Engineer: The target is a bacterial DUF4160 domain-containing protein: MPTVQQIPGPYRLYFYSFDCTEPPHVHVQRERMVCKFWLDPLMLCDNHGFTPHELRKIRHLIERYNDHIMEAWYEHCGETPDYD

The starting nanobody, numbered sequentially along its chain, is: DVQLVESGGGLVQPGGSLRLSCAASGFSIRIYTAGWFRQAPGKEREFIGAISGGGGSTYYADSEQGRFTISRDNSKNTLYLQMNSLRPEDTAVYYCAKAIITEDDGRLSTNVDYWGQGTLVTVSS

Predicted starting complex, target first:
Amino acid sequence: MPTVQQIPGPYRLYFYSFDCTEPPHVHVQRERMVCKFWLDPLMLCDNHGFTPHELRKIRHLIERYNDHIMEAWYEHCGETPDYD
Amino acid sequence: DVQLVESGGGLVQPGGSLRLSCAASGFSIRIYTAGWFRQAPGKEREFIGAISGGGGSTYYADSEQGRFTISRDNSKNTLYLQMNSLRPEDTAVYYCAKAIITEDDGRLSTNVDYWGQGTLVTVSS
């Protein structure tokens, strides 16, 4: 389970090995709380335990480090198919 | 080194059409979201629409009425804006941008990383 390195704060951002057939996304964990955000557009997909206030903080974190997170996704998964 | 260079602006008659181009370098429009904004005289810059990197989905501002179409050519790393049925109120400087599109509660918001220098479109008789 690759972890996105050097993201400040109490959150672990990571990918599952089996998720590369889906659109770009990131899983976010703190303690027992887990959520999933699509990256394009940036949008909450699933949430287990995070409050709306904390989800807003996570969204801003993902916005701030978007290039780093996207780069890590494509290093993990390779190129996304072009559907144009 | 990220650059966005718009071209194709100019003078056009009401009811006319114009195609703008945005040549991107320093990032891939196949991967990252890129979009179009405009700024009319005396107004704030407004979002027109964007095309997502991964799936190539397009997103348009709620105020957009179907007259504009965003497309891209990944082999040329170039974003396009096709503008049809132009009106005098479309007169503005048009900007290409590398951006993040956020959807929350059905509403789109944008966060721009890099702006192009803009190309002027004037719609007048």
């Amino acid at each position: 389970m690759p972890t996105v390195q050097q993201i400040p704060g109490p959150y672990r951002l990571y990918f599952y090995s089996f998720d590369c057939t889906e659109p770009p996304h990131v899983h976010v964990q703190r303690e027992r709380m887990v959520c999933k955000f699509w990256l394009d557009p940036l949008m909450l997909c699933d949430n287990h335990g995070f409050t709306p206030h904390e989800l807003r903080k996570i969204r801003h974190l993902i916005e701030r480090y978007n290039d780093h997170i996207m780069e890590a996704w494509y290093e993990h998964c390779g190129e996304t198919p072009d559907y144009d | 080194d990220v650059q966005l260079v718009e071209s194709g602006g100019g003078l056009v008659q009401p009811g006319g059409s114009l195609r703008l181009s945005c040549a991107a370098s320093g990032f891939s429009i196949r991967i990252y979201t890129a979009g179009w904004f405009r700024q009319a005289p005396g107004k704030e810059r407004e979002f027109i629409g964007a095309i997502s990197g991964g799936g190539g989905s397009t997103y348009y501002a709620d105020s957009e009425q179907g007259r504009f179409t965003i497309s891209r050519d990944n082999s040329k790393n170039t974003l396009y804006l096709q503008m049809n049925s132009l009106r005098p109120e479309d007169t503005a400087v048009y900007y290409c941008a590398k951006a993040i599109i956020t959807e929350d509660d059905g509403r789109l918001s944008t966060n721009v990383d890099y702006w192009g220098q803009g190309t002027l479109v004037t719609v007048s008789s």

Analyst: All structures and binding outcomes here come from computation, not measurement.

Engineer: The first candidate changes the binder by G54D, Y59D and D104N. Is that beneficial, detrimental or neutral?

Analyst: Strongly detrimental, by prediction. Originally, the G54 backbone hydrogen-bonds to target D40, Y59 rests against target P41, and D104 forms a salt bridge with target R59. No reliable pose emerges afterwards. Adding acids near target D40 while removing a charge pair could explain the loss.

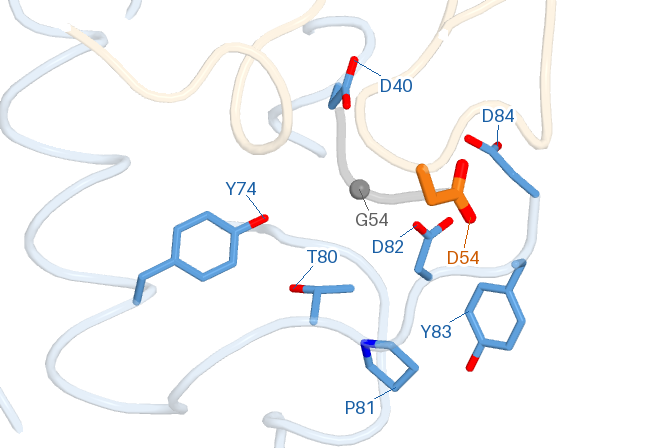
G54D overlaid on the earlier pose near target D40 and Y74, with the old side chain gray, the new one orange and target residues blue. Throughout, dashed lines are the polar contacts of just the one model drawn; the description keeps to bonds found in a majority of the models.

Engineer: After R30S, T33E and T102A, how well does the starting binder bind?

Analyst: Probably far less well, and its modelled placement is uncertain. R30 had paired with target E79, while T33 and T102 hydrogen-bonded to target D40 and E63 respectively. All three acids plausibly lose a partner.

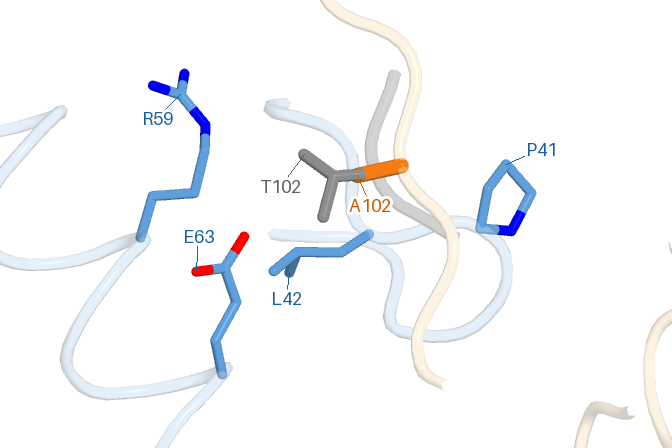
T102A on the earlier pose, near target L42, R59 and E63.

Engineer: What verdict would you give K98Y?

Analyst: Unfavourable; predicted binding goes down. K98 in CDR3 forms a salt bridge with D67 on a target helix. The new geometry is unclear, but uncharged tyrosine cannot replace that charge pair.

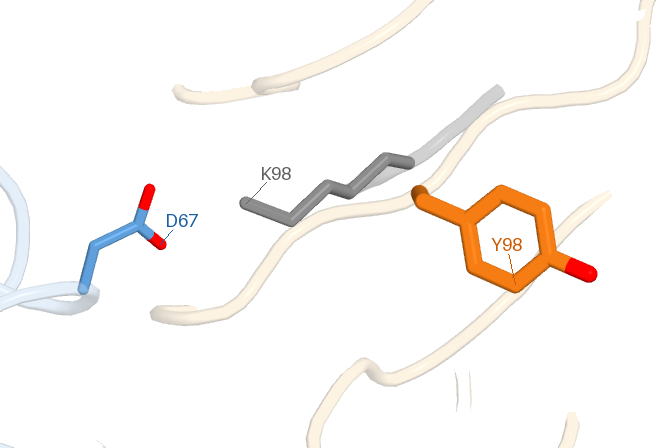
K98Y on the earlier pose, beside target D67.

Engineer: Which label fits R30Y?

Analyst: Detrimental, in the prediction. R30 in CDR1 pairs with target E79 and hydrogen-bonds to the backbone of target T80. Tyrosine yields no trustworthy pose, so I can only infer that this acidic loop prefers arginine's charge.

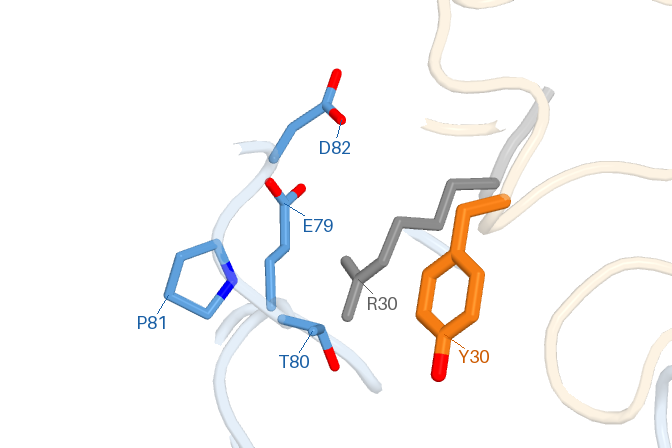
R30Y beside target E79 and T80.

Engineer: How does binding fare with I101L, E103L and N111T?

Analyst: It is expected to be much weaker. Binder I101 and E103 make backbone hydrogen bonds with the target strand at L42, and touch target P41 and M43 respectively. N111 only grazes target E63. The strand pairing may be disturbed, but without a dependable pose the cause stays open.

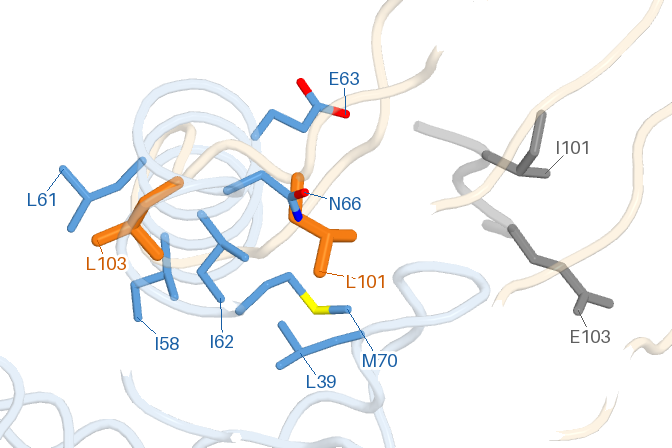
I101L and E103L on the earlier pose, with target L39, I62 and E63.

Engineer: What is the verdict on G54Y?

Analyst: Very favourable; predicted binding rises sharply, making this the running best. This CDR2 position keeps its backbone hydrogen bond to target D40, and the new ring lies against target P23, P24 and D40. Glycine has no side chain to cover that surface, and aromatic rings sit well on prolines. That likely outweighs the lost packing between binder R72 and target D84.

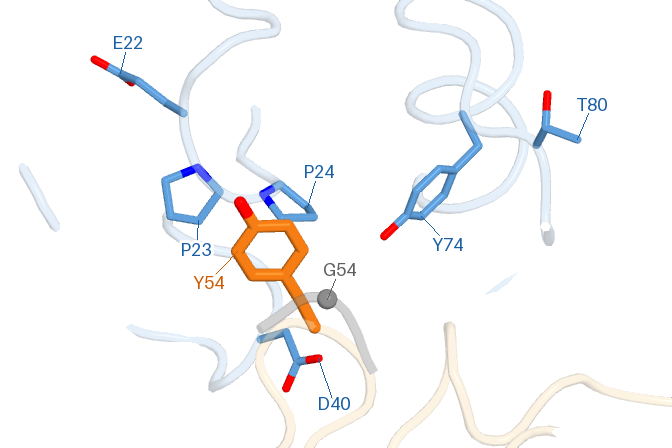
G54Y among target P23, P24 and D40.

Engineer: On top of G54Y, are S52F, I100R and E103M beneficial, detrimental or neutral?

Analyst: Detrimental, as modelled. F52 gains packing against target D40 and P41, and M103 also reaches that proline. However, I100 had nestled against target L42, E63 and N66, whereas arginine keeps only the N66 packing and bonds to the E63 backbone. Binder Y32 and Y54 also lose some packing. Giving up the hydrophobic contact at 100 may be the cost.

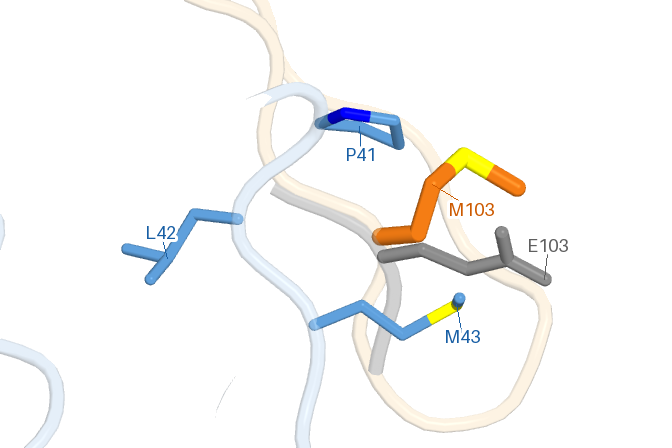
E103M beside target P41, L42 and M43.

Engineer: How well does the G54Y design bind after Y32L, T102S and E103F?

Analyst: Probably better, and all three carry forward into the running best. L32 still touches target D67 and M70. S102 keeps the hydrogen bond to target E63 but sheds threonine's packing against target L42 and R59. F103 retains its strand contacts and adds target P41, while binder R30 loses its salt bridge. Covering the proline may help, though no change is isolated.

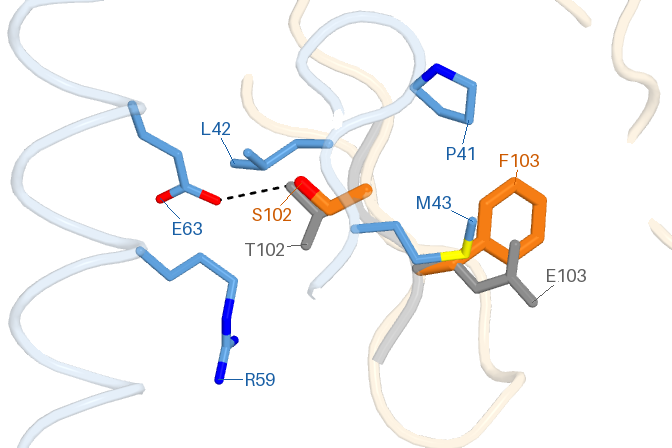
E103F and T102S near target P41, M43 and E63.

Engineer: How would you judge S102L on that background?

Analyst: Unfavourable; computed binding drops. Leucine trades the hydrogen bond to target E63 for packing against target L42 and E63. Elsewhere, binder T33 and G53 lose their bonds to target D40. Although binder I31 and Y54 find new contacts, the bulkier residue seems to shift the nanobody off its polar anchors.

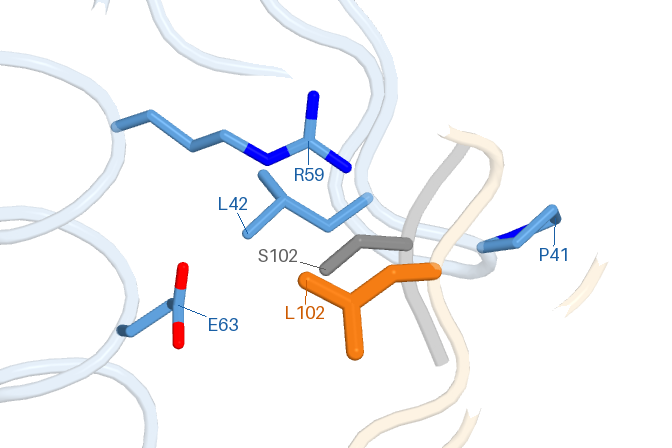
S102L near target L42, R59 and E63.

Engineer: Choose a label for S52H.

Analyst: Detrimental, by prediction. Serine hardly meets target D40, while histidine presses against it and hydrogen-bonds to its side chain and backbone. Binder R30 and I31 gain contacts too, but Y54 loses its packing against target P23 and D40. The new contacts apparently displace more valuable ones.

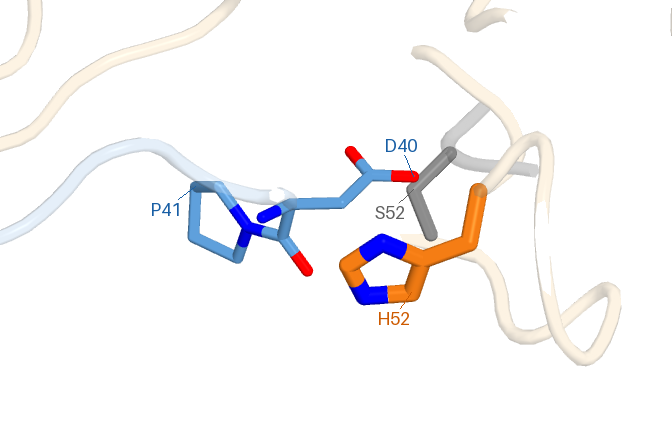
S52H beside target D40 and P41.

Engineer: After L32Y, T33S and F103I, how well does it bind?

Analyst: Better, the prediction says, so this becomes the running best. The restored Y32 touches target D67 and M70, and S33 preserves the bond to target D40. I103 keeps phenylalanine's contacts and adds a backbone hydrogen bond to target R59, while binder Y54 gains target T80. Smaller residues at 33 and 103 may let the loops settle more closely.

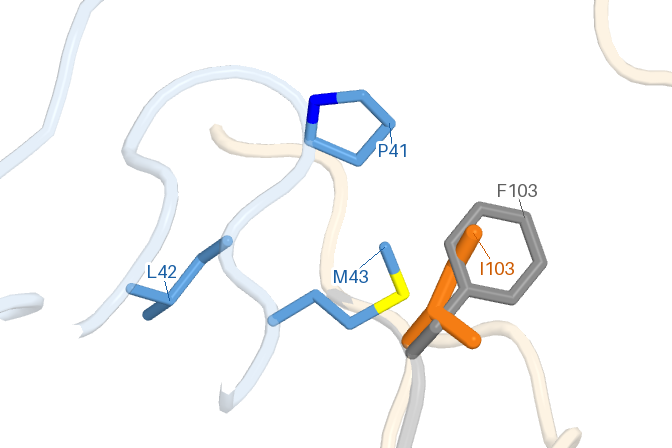
F103I beside target P41, L42 and M43.

Engineer: From there, what verdict do S33T, Y54L and I101L get?

Analyst: Unfavourable; modelled binding falls. T33 scarcely reaches target D40. L54 keeps its backbone bond and target P24, but swaps the ring's other packing for target M70 and Y74. L101 holds the strand pairing yet loses target P41. Poorer coverage of the prolines is one plausible cause.

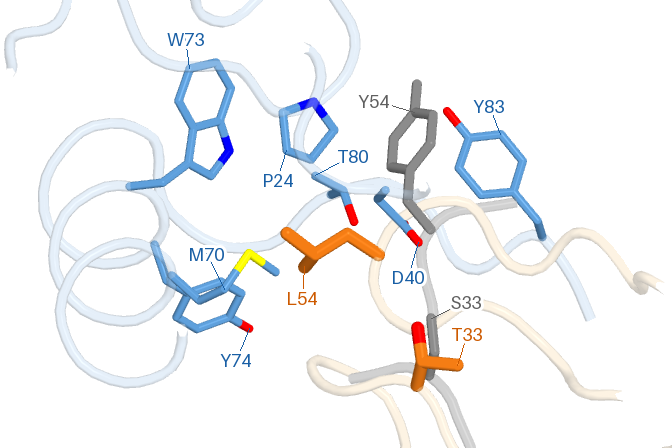
Y54L and S33T near target P24, D40, M70 and Y74.

Engineer: Is Y54W beneficial, detrimental or neutral?

Analyst: Neutral, as computed, so tyrosine stays. Tryptophan retains target P23, P24 and T80 and the backbone bond, while losing packing against target D40 and Y83. Either aromatic side chain seems able to cover the proline pair.

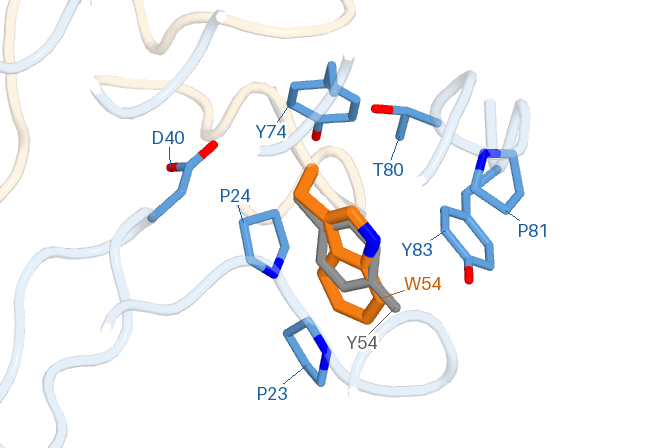
Y54W among target P23, P24 and T80.

Engineer: How well does the running best bind with I31N, Y54T and I100L?

Analyst: Probably far less well, with no clear modelled pose. I31 had leaned on target Y74, Y54 on the proline pair, and I100 on target L42, E63 and N66. Making the first polar, shrinking the second and reshaping the third could loosen three patches together.

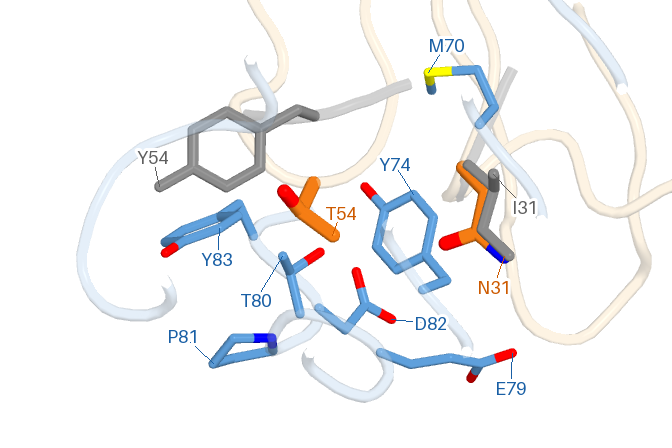
Y54T and I31N on the earlier pose, near target M70, Y74 and T80.

Engineer: What is your verdict on Y32R, G55P and S102T?

Analyst: Unfavourable; predicted binding declines. R32 gains a salt bridge to target D67, and T102 adds target L42 while keeping its hydrogen bond. P55 loses glycine's faint touch on target Y83, and neighbouring Y54 loses target P23 and its backbone bond to target D40. Proline's rigid backbone may distort CDR2, though it is not tested alone.

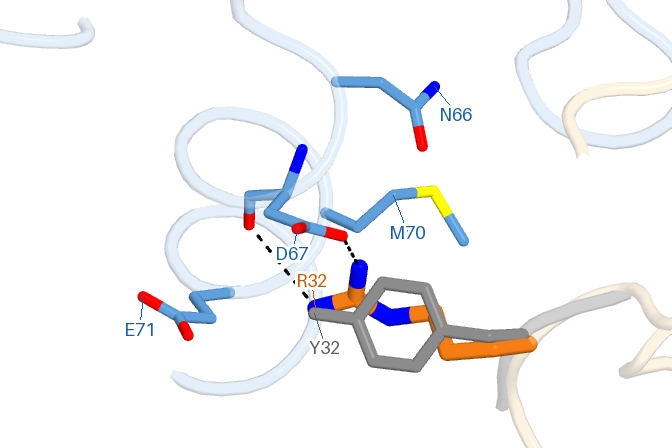
Y32R beside target D67 and M70.

Engineer: Which label goes with K98N, S102R and D104W?

Analyst: Strongly detrimental, by prediction. The replaced residues had supplied a salt bridge to target D67, a hydrogen bond to target E63 and a salt bridge to target R59, respectively. This candidate cannot be placed reliably, but both charge pairs are presumably gone.

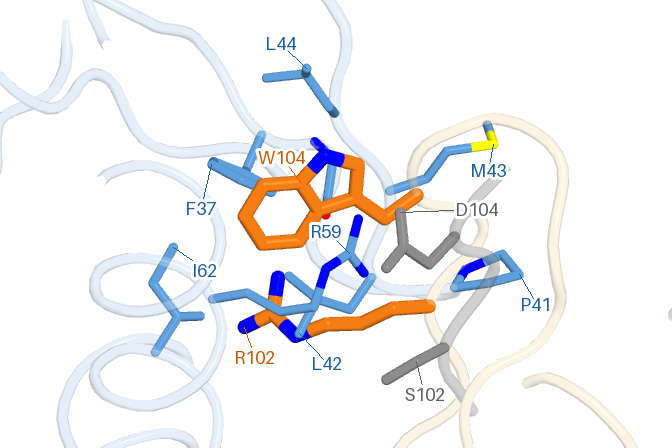
D104W and S102R on the earlier pose, near target L42, M43 and R59.

Engineer: How does binding look after S33R, G53D and Y54T?

Analyst: It is expected to be far weaker. R33 turns a hydrogen bond to target D40 into a salt bridge, and binder D53 and Y32 gain bonds to target Y74 and E71 respectively. But D53 puts negative charge beside target D40, and T54 loses all the ring's packing. Repulsion and uncovered prolines probably outweigh the gains.

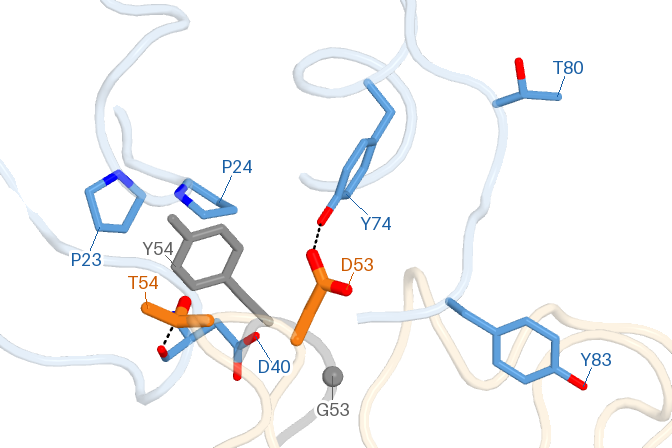
Y54T and G53D near target P23, P24, D40 and Y74.

Engineer: Which candidate is best overall?

Analyst: The one differing from the start by T33S, G54Y, T102S and E103I. It is predicted to bind far better, with a confidently modelled interface: DVQLVESGGGLVQPGGSLRLSCAASGFSIRIYSAGWFRQAPGKEREFIGAISGYGGSTYYADSEQGRFTISRDNSKNTLYLQMNSLRPEDTAVYYCAKAIISIDDGRLSTNVDYWGQGTLVTVSS

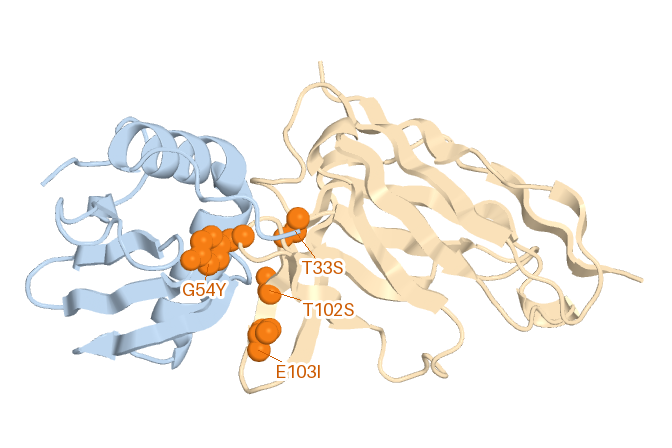
The final complex, with the target pale blue, the binder pale orange and side chains that differ from the start as orange spheres.

Engineer: What does this target want from a binder?

Analyst: The predictions most clearly favour tyrosine or tryptophan at binder position 54, covering target P23 and P24. Nearby, they favour small residues around target D40: binder S52, plus S33 and G53, which hydrogen-bond to it.

In CDR3, the favoured design pairs the backbones of 101 and 103 with target L42, uses isoleucines at 100, 101 and 103 for packing, and offers a small hydroxyl at 102 to target E63. In CDR1, I31 and Y32 cover target Y74 and M70. Binder R30, K98 and D104 complement the charges of target E79, D67 and R59. Many of these preferences rest on grouped changes, so they are tentative.

The predictions argue against bulk at 52 or 102 and against losing the positive charge at 30 or 98. Less directly, they disfavour acids near target D40 and proline at 55. Extra contacts tend not to pay when they pull the ring at 54 off the target's prolines.